A binder at this site must cover an exposed tryptophan on a helix, satisfy the backbone of a nearby strand, and accommodate acidic and basic side chains lying close together. The target is bacterial 2-amino-4-hydroxy-6-hydroxymethyldihydropteridine pyrophosphokinase, an enzyme of folate synthesis, and the binder is a 119-residue nanobody. All structures and binding effects are computed rather than measured, and may be mistaken.

Target sequence: MRPDDPVRAFVGLGGNEGDVEITLTEALWAVDALPQTSIRRQSAVYRTPAWGRTDQPDFLNAVVELQTRMVPRVLLDALMEIEQRFGRVRRAEDRWGPRVLDLDLLIYGEETLDEPGLNLPHPRLHERAFVLVPLAEIAPDLVVPGRGKVRDLLAAVDATGIEAIP

Starting nanobody: QVQLQESGGGLVQAGGSLRLSCAASGSTSNIVRRGWYRQAPGKLRELVAAIDTRGNTNYADSVKGRFTISRDNAKNTVYLQMNSLKAEDTAVYYCNAKTRVGVEFDHYWGQGTQVTVSS

Folding the sequences together gives this model.
């Protein structure tokens, strides 16, 4: 069932393999082209330390705010299709390795969902400075269901080493 | 603030060509992307082609190799050259301009022009 009015949704983008800035740019075009969906706000691109494997390139991360009439599962499936287009294969043994493109559904309106493969708000969002820094740039006063205001969540994490790139 | 004027639609035989035009006027300095979308009866509007201020382009898979978007900066006009047209290309085609101010984007739309491809 599609909502009658568009819903605000937030998507995290990241990658550290290949021409990452080009990859993020192309992914943003694909996201903005989704049915009944448009990008309303976009953060700068931020450089973040690689997680889990310190011998890898730093990650580039951004967050976008969407207006969408796609329901959460349909939006998630569409985001996964975009990831696959850029060659991402989700395998357990590679979860810490280099990433061409990650797209994460972070928040969908006021929804709180805990379903197979679909957890909203994203369960680790409040702990991740590489999400909170760009999210706070575009929506500092957003209340994350069950967690509080983005500005406050950012103040509670260590954002050392995360810097916007030109 | 941005006004978009479309032209060039019509009826064409399968295998034929059409060229759509979209002139922009008004507050055009914030435009970061121009594009074409289409909507067939009973379907959702979908991106066909887009071009940004650096000249980078993006095309729907269904039109790659057949359609070409181009820009004439002096006329604030974008074009969609549609070759090897198929019945499934029949739709209302809308031109679009995307603007950016700070972190915020807006979309502006033309009125739409009908393209009908007969077999």
């Amino acid at each position: 069932m599609r909502p009658d009015d568009p819903v605000r949704a937030f998507v995290g983008l990241g990658g550290n393999e290949g021409d990452v800035e080009i990859t993020l740019t192309e992914a943003l075009w694909a996201v903005d082209a989704l049915p009944q969906t448009s990008i309303r706000r976009q953060s700068a691109v931020y450089r973040t330390p690689a997680w889990g494997r310190t011998d890898q390139p730093d990650f580039l991360n951004a967050v976008v705010e969407l207006q969408t009439r796609m329901v959460p599962r349909v939006l998630l499936d569409a985001l996964m299709e975009i990831e696959q287009r850029f060659g991402r294969v989700r395998r357990a043994e590679d979860r810490w390795g280099p990433r061409v493109l990650d797209l994460d559904l972070l928040i969908y309106g006021e929804e709180t969902l805990d379903e197979p493969g679909l957890n909203l708000p994203h369960p680790r969002l409040h702990e991740r400075a590489f999400v909170l820094v760009p999210l706070a740039e575009i929506a500092p006063d957003l209340v994350v269901p069950g967690r509080g205001k983005v500005r406050d969540l950012l103040a509670a994490v260590d954002a050392t080493g995360i810097e916007a790139i030109p | 603030q941005v006004q978009l004027q479309e032209s060039g639609g019509g009826l064409v035989q399968a295998g034929g060509s059409l060229r759509l035009s979209c002139a922009a006027s008004g507050s055009t300095s914030n435009i970061v992307r121009r594009g074409w979308y289409r909507q067939a009866p009973g379907k959702l509007r979908e991106l066909v082609a887009a071009i940004d201020t650096r000249g980078n382009t993006n095309y729907a898979d269904s039109v790659k190799g057949r359609f070409t978007i181009s820009r004439d900066n002096a006329k604030n006009t974008v074009y969609l050259q549609m070759n090897s047209l198929k019945a499934e290309d029949t739709a209302v085609y809308y031109c679009n301009a995307k603007t950016r101010v700070g972190v915020e984007f807006d979309h502006y739309w033309g009125q739409g022009t009908q393209v009908t491809v007969s077999s």

Numbering is sequential along each chain and follows no antibody scheme.

The first variant combines D52R and N56S in the binder's CDR2, where Asp52 rests against the target's helical Trp29 and Asn56 grazes it. The pair is predicted to destabilize the complex. Arg52 still meets Trp29, while Ser56 makes no lasting contact. The charge reversal may be unfavorable, but the contacts offer no clear explanation.

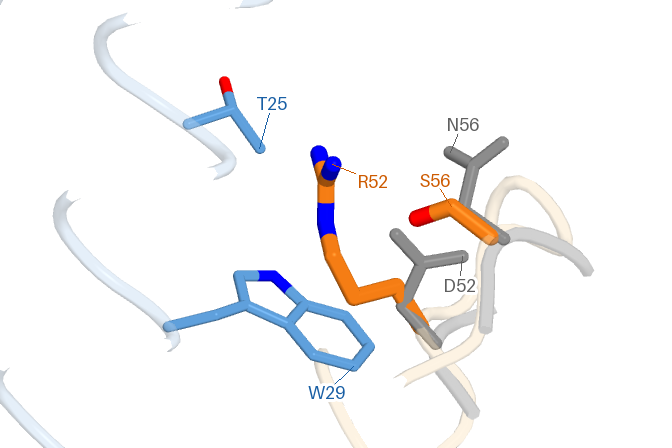
D52R and N56S are shown near target Thr25 and Trp29, with old side chains gray, new ones orange and target residues blue. Here and below, any dashes link polar atoms that lie close in one sampled model; some don't hold up in repeat predictions, and the text doesn't count them.

N56F changes the same peripheral asparagine, together with V103W in CDR3. Val103 nestles against target Arg41, Glu137 and Ile138 and forms a backbone-to-backbone hydrogen bond with Gln42. This variant is predicted to be severely damaging. It cannot be placed reliably on the target; tryptophan may be too bulky here, although the two substitutions are not separated.

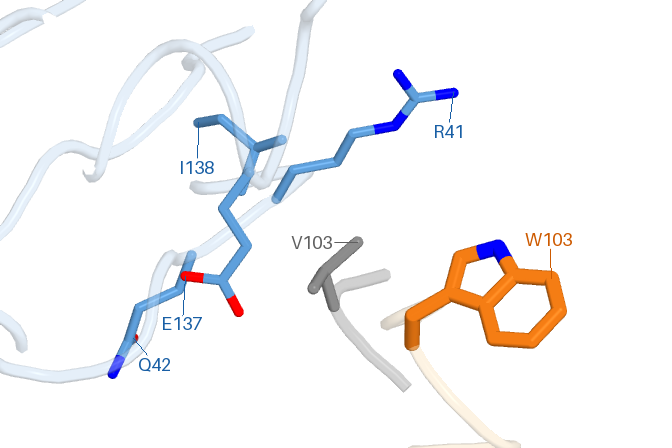
V103W is laid onto the earlier design's pose, beside target Arg41, Gln42, Glu137 and Ile138.

R33V and E104M replace two charged binder residues. Arg33 in CDR1 lies against target Trp29 and forms a salt bridge with Asp32, while Glu104 in CDR3 pairs with target Arg41. The combination is expected to hurt greatly. No dependable binding geometry emerges, plausibly because neither replacement can form a salt bridge.

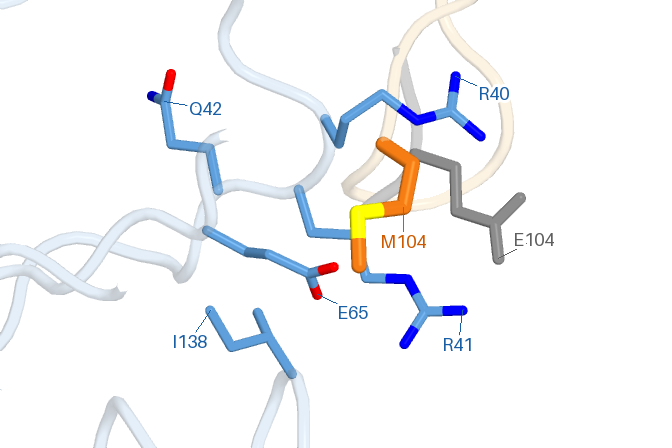
E104M is laid onto the earlier design's pose, with target Arg40, Arg41, Gln42, Glu65 and Ile138.

V103H alone alters the valine that sits against target Arg41, Glu137 and Ile138. It is predicted to destabilize the complex strongly. The binder's position becomes uncertain, suggesting that a larger, polar ring fits poorly between the target's strand and helix.

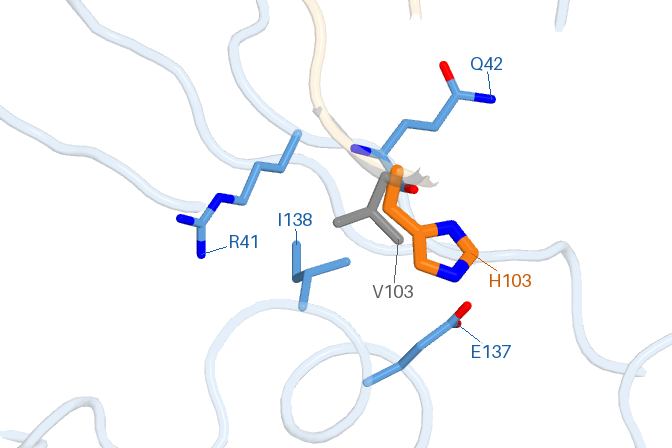
V103H is shown with target Arg41, Gln42, Glu137 and Ile138.

R33S replaces the binder arginine that meets Trp29 and Asp32, and F105N replaces a CDR3 ring lying along target Ile39 through Gln42. Together they are predicted to be damaging. Ser33 touches Trp29 but has no salt bridge. Asn105 keeps the backbone hydrogen bond to target Arg40 yet rests only against Ile39, and binder Val103 loses contact with Arg41. Lost charge pairing and thinner coverage of the strand may both contribute.

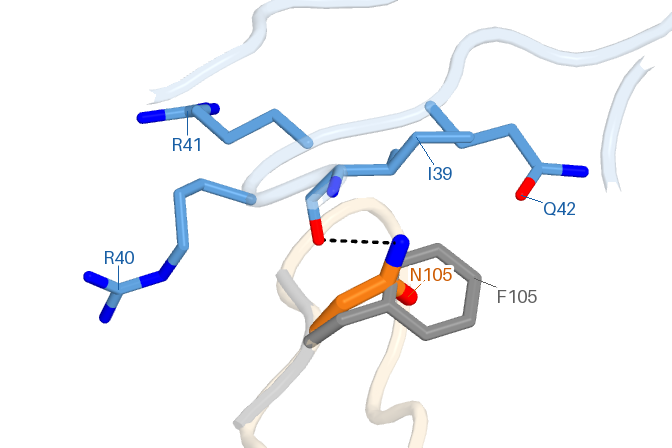
F105N appears beside target Ile39, Arg40, Arg41 and Gln42.

V103D puts a carboxylate where valine contacts target Arg41, Glu137 and Ile138. The substitution is expected to hurt badly. The model finds no reliable arrangement, perhaps because desolvating a negative charge beside Glu137 costs more than Arg41 can repay.

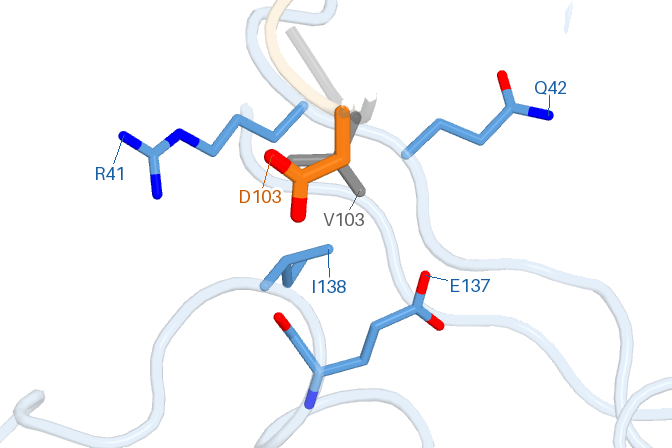
V103D is drawn among target Arg41, Gln42, Glu137 and Ile138.

With V103P, proline replaces the valine whose backbone bonds to target Gln42. The result is predicted to be highly damaging. No trustworthy binding mode remains. Proline lacks an amide hydrogen and restricts the backbone, so it may disrupt pairing with the target strand.

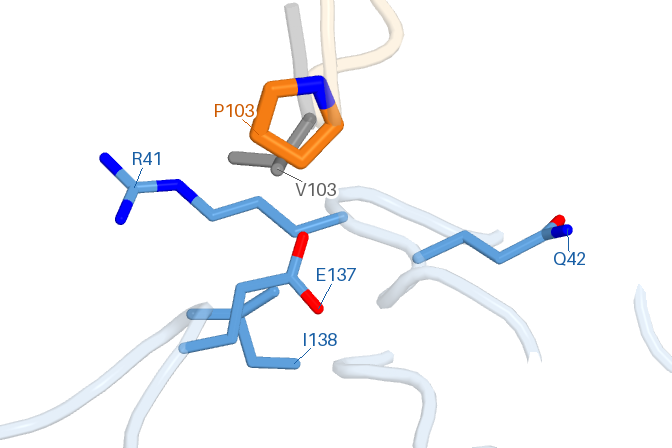
V103P is shown beside target Arg41, Gln42, Glu137 and Ile138.

R33K and D52E preserve the charges of two binder residues touching Trp29, the first of which also pairs with Asp32. This variant is predicted to destabilize the complex. Lys33 retains the salt bridge but leaves Trp29, whereas Glu52 stays against the indole and adds a hydrogen bond to it. Covering the ring from position 33 may therefore matter, although Glu52 could share the cost.

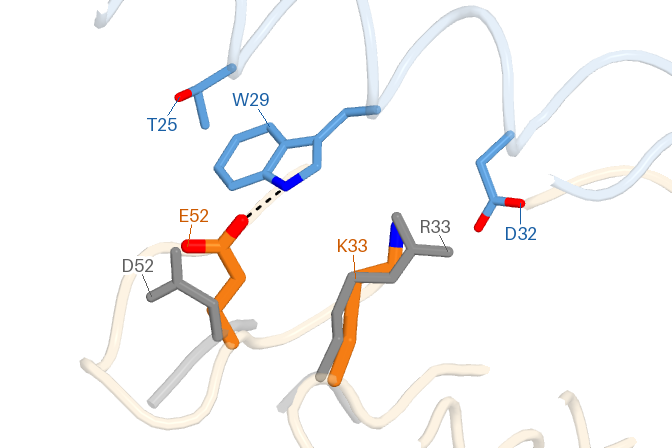
R33K and D52E appear with target Thr25, Trp29 and Asp32.

V103F exchanges the valine against target Arg41, Glu137 and Ile138 for an aromatic hydrocarbon. It is expected to hurt severely, and the binder again has no reliable placement. Since aromatic, charged and cyclic replacements all fare poorly, this position appears to need a compact nonpolar residue suited to strand pairing. The starting nanobody remains the best design so far.

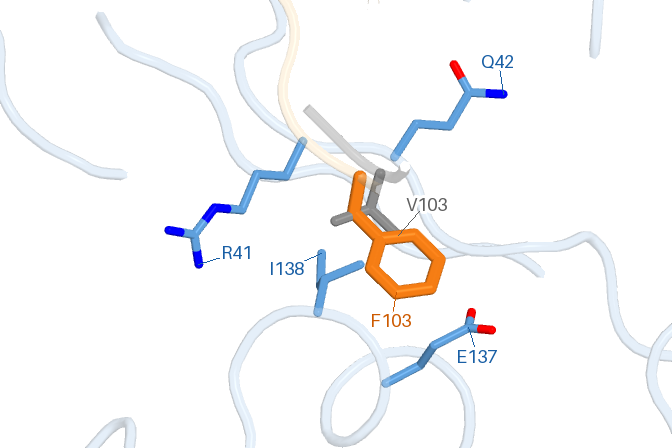
V103F is drawn with target Arg41, Gln42, Glu137 and Ile138.

R33M and F105Y change the binder arginine at Trp29 and Asp32 and the phenylalanine along Ile39 through Gln42. The pair is predicted to stabilize the complex and is carried forward. Met33 covers Trp29 without a salt bridge. Tyr105 keeps the backbone bond to Arg40 and adds a hydrogen bond to Gln42, though it leaves Arg41. Elsewhere, binder Lys98 settles against Asp32, His107 bonds to the Ile39 backbone, and Asp106 loses its salt bridge with Arg40. The tyrosine hydroxyl, a flexible nonpolar chain on the indole, or both could explain the gain.

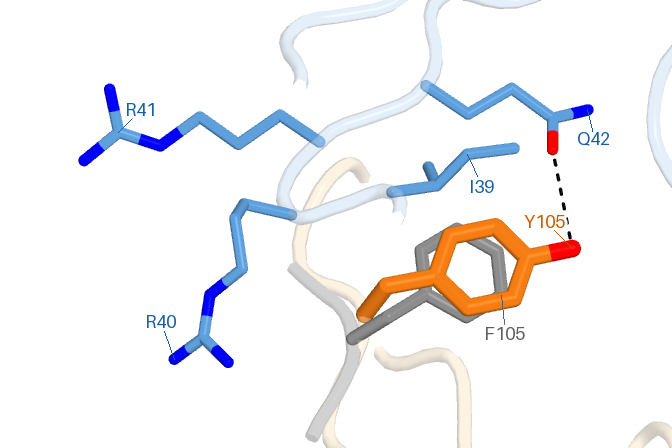
F105Y is shown along target Ile39, Arg40, Arg41 and Gln42.

On this background, T57S and N58Y alter CDR2, where Thr57 brushes target Trp29 and Asn58 lies against it. They are predicted to be advantageous and join the best design so far. Ser57 has no persistent contact, while Tyr58 meets Trp29. Binder Lys98 and Tyr105 now reach that ring as Asp52 withdraws, so the benefit may come indirectly, from repacking around the tryptophan.

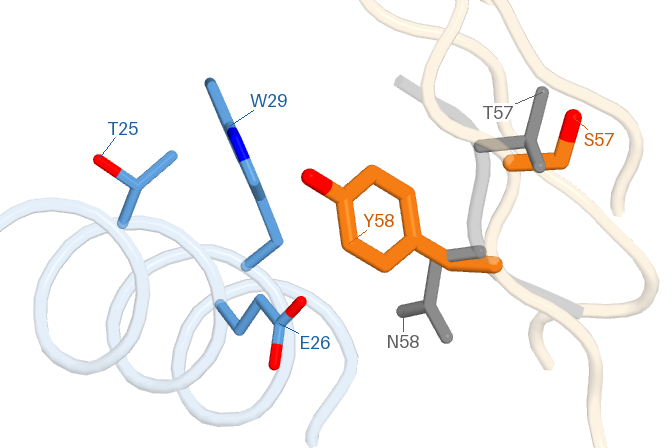
T57S and N58Y appear near target Thr25, Glu26 and Trp29.

H107D replaces a CDR3 histidine that hydrogen-bonds to target Asp32 and touches Ser38. This single substitution is expected to help, and it is retained. Asp107 forms a salt bridge with target Arg40, and binder Tyr105 regains contact with Arg41. The new charge pair probably outweighs the contacts given up.

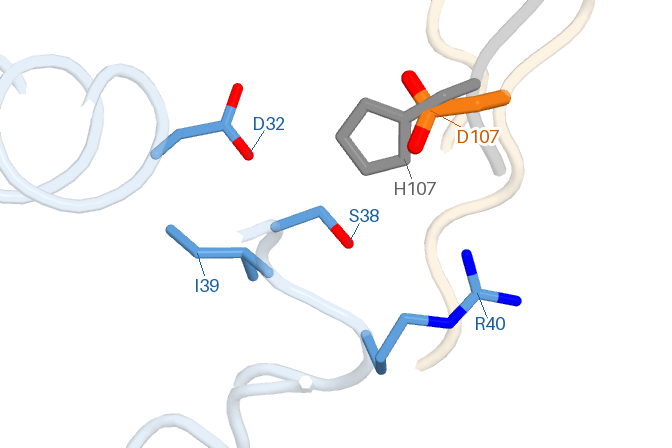
H107D is drawn with target Asp32, Ser38, Ile39 and Arg40.

M33V shortens the binder side chain on Trp29, while R54Q changes a CDR2 residue with no stable target contact. The variant is predicted to destabilize the complex greatly and is set aside. Val33 still touches Trp29, and Gln54 stays unengaged. Binder Asp52 returns to Trp29, but Val32 and Lys98 leave it, and Arg100 loses a hydrogen bond to target Gln42. A short, branched residue at position 33 may disturb its neighbors, consistent with the R33V variant, though neither isolates valine.

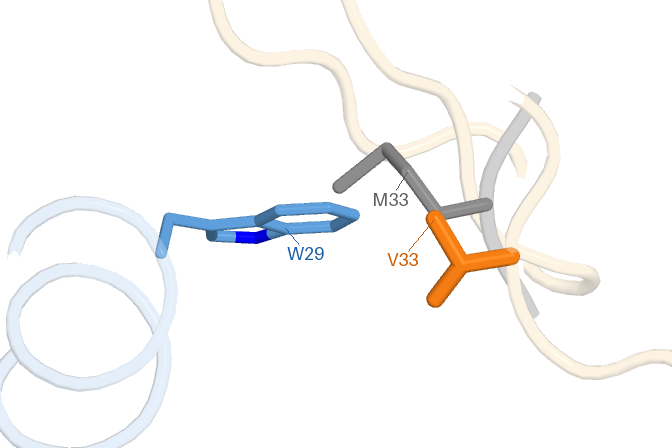
M33V is shown against target Trp29.

Y105F removes the hydroxyl from the tyrosine that bonds to target Gln42, and D107E lengthens the acid paired with target Arg40. They are predicted to be tolerated, with no clear gain, and are not kept. Phe105 preserves the ring contacts and backbone bond but loses the Gln42 hydrogen bond. Glu107 gives up Arg40 and approaches the like-charged target Asp32, while binder Val103 loses Arg41. These seemingly unfavorable changes do not explain the neutral outcome.

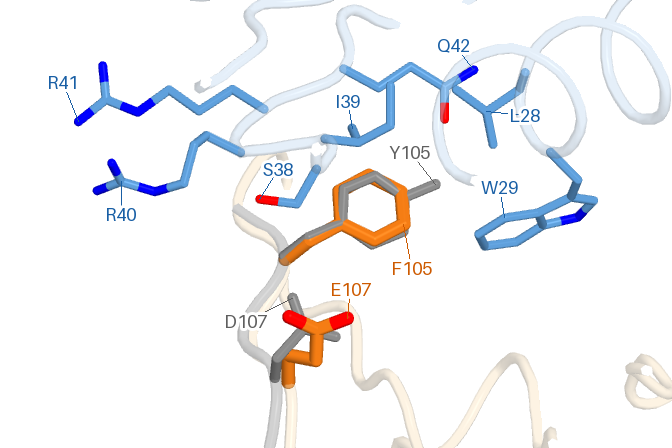
Y105F and D107E appear with target Leu28, Trp29, Ser38, Ile39, Arg40, Arg41 and Gln42.

Y58L and D106E replace binder Tyr58, which only skims Trp29 in the best design so far, and Asp106, which is again paired with Arg40. The combination is expected neither to help nor to hurt appreciably and is not adopted. Leu58 sits against Trp29, whereas Glu106 scarcely reaches Arg40, so closer packing may offset the lost salt bridge.

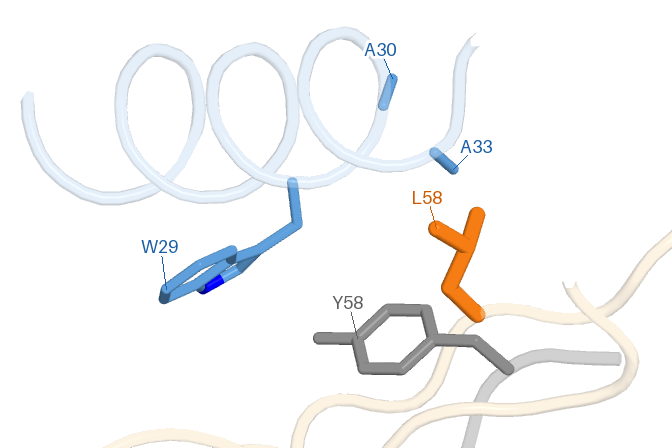
Y58L is drawn near target Trp29, Ala30 and Ala33.

The best design overall carries R33M, T57S, N58Y, F105Y and H107D. Its interface is modelled with confidence, and the substitutions together are predicted to stabilize the complex greatly relative to the start.

Final nanobody: QVQLQESGGGLVQAGGSLRLSCAASGSTSNIVMRGWYRQAPGKLRELVAAIDTRGNSYYADSVKGRFTISRDNAKNTVYLQMNSLKAEDTAVYYCNAKTRVGVEYDDYWGQGTQVTVSS

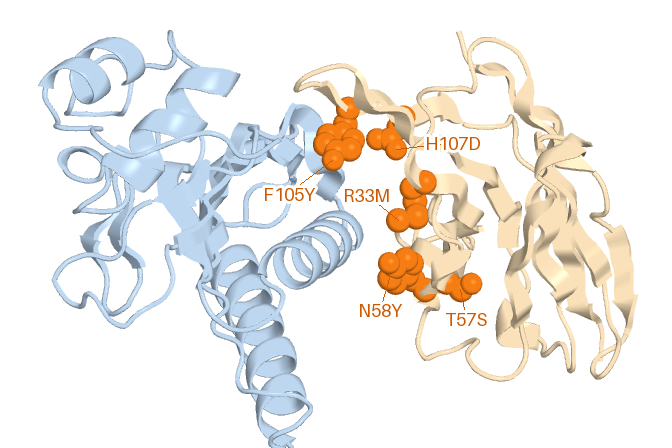
The whole final complex is shown with the target pale blue, the binder pale orange, and side chains that differ from the start as orange spheres.

The predictions favor a binder that pairs CDR3 with the target strand while surrounding Trp29. Binder positions 103 and 105 supply the backbone bonds, with a compact valine favored at 103 and an aromatic ring at 105, whose hydroxyl may be dispensable. Around Trp29, the favored arrangement has a long, flexible methionine at 33, supported by Val32, Lys98 and Tyr105, while position 58 appears to accept tyrosine or leucine. Complementary polar groups complete the interface: binder Lys98 pairs with target Asp32, Arg100 bonds to Gln42, Glu104 pairs with Arg41, and Asp106 and Asp107 pair with Arg40. The predictions most clearly discourage aromatic residues, aspartate or proline at 103. Less directly, because the evidence comes from paired substitutions, they also discourage short side chains at 33, a small polar residue at 105, and loss of the acid at 104.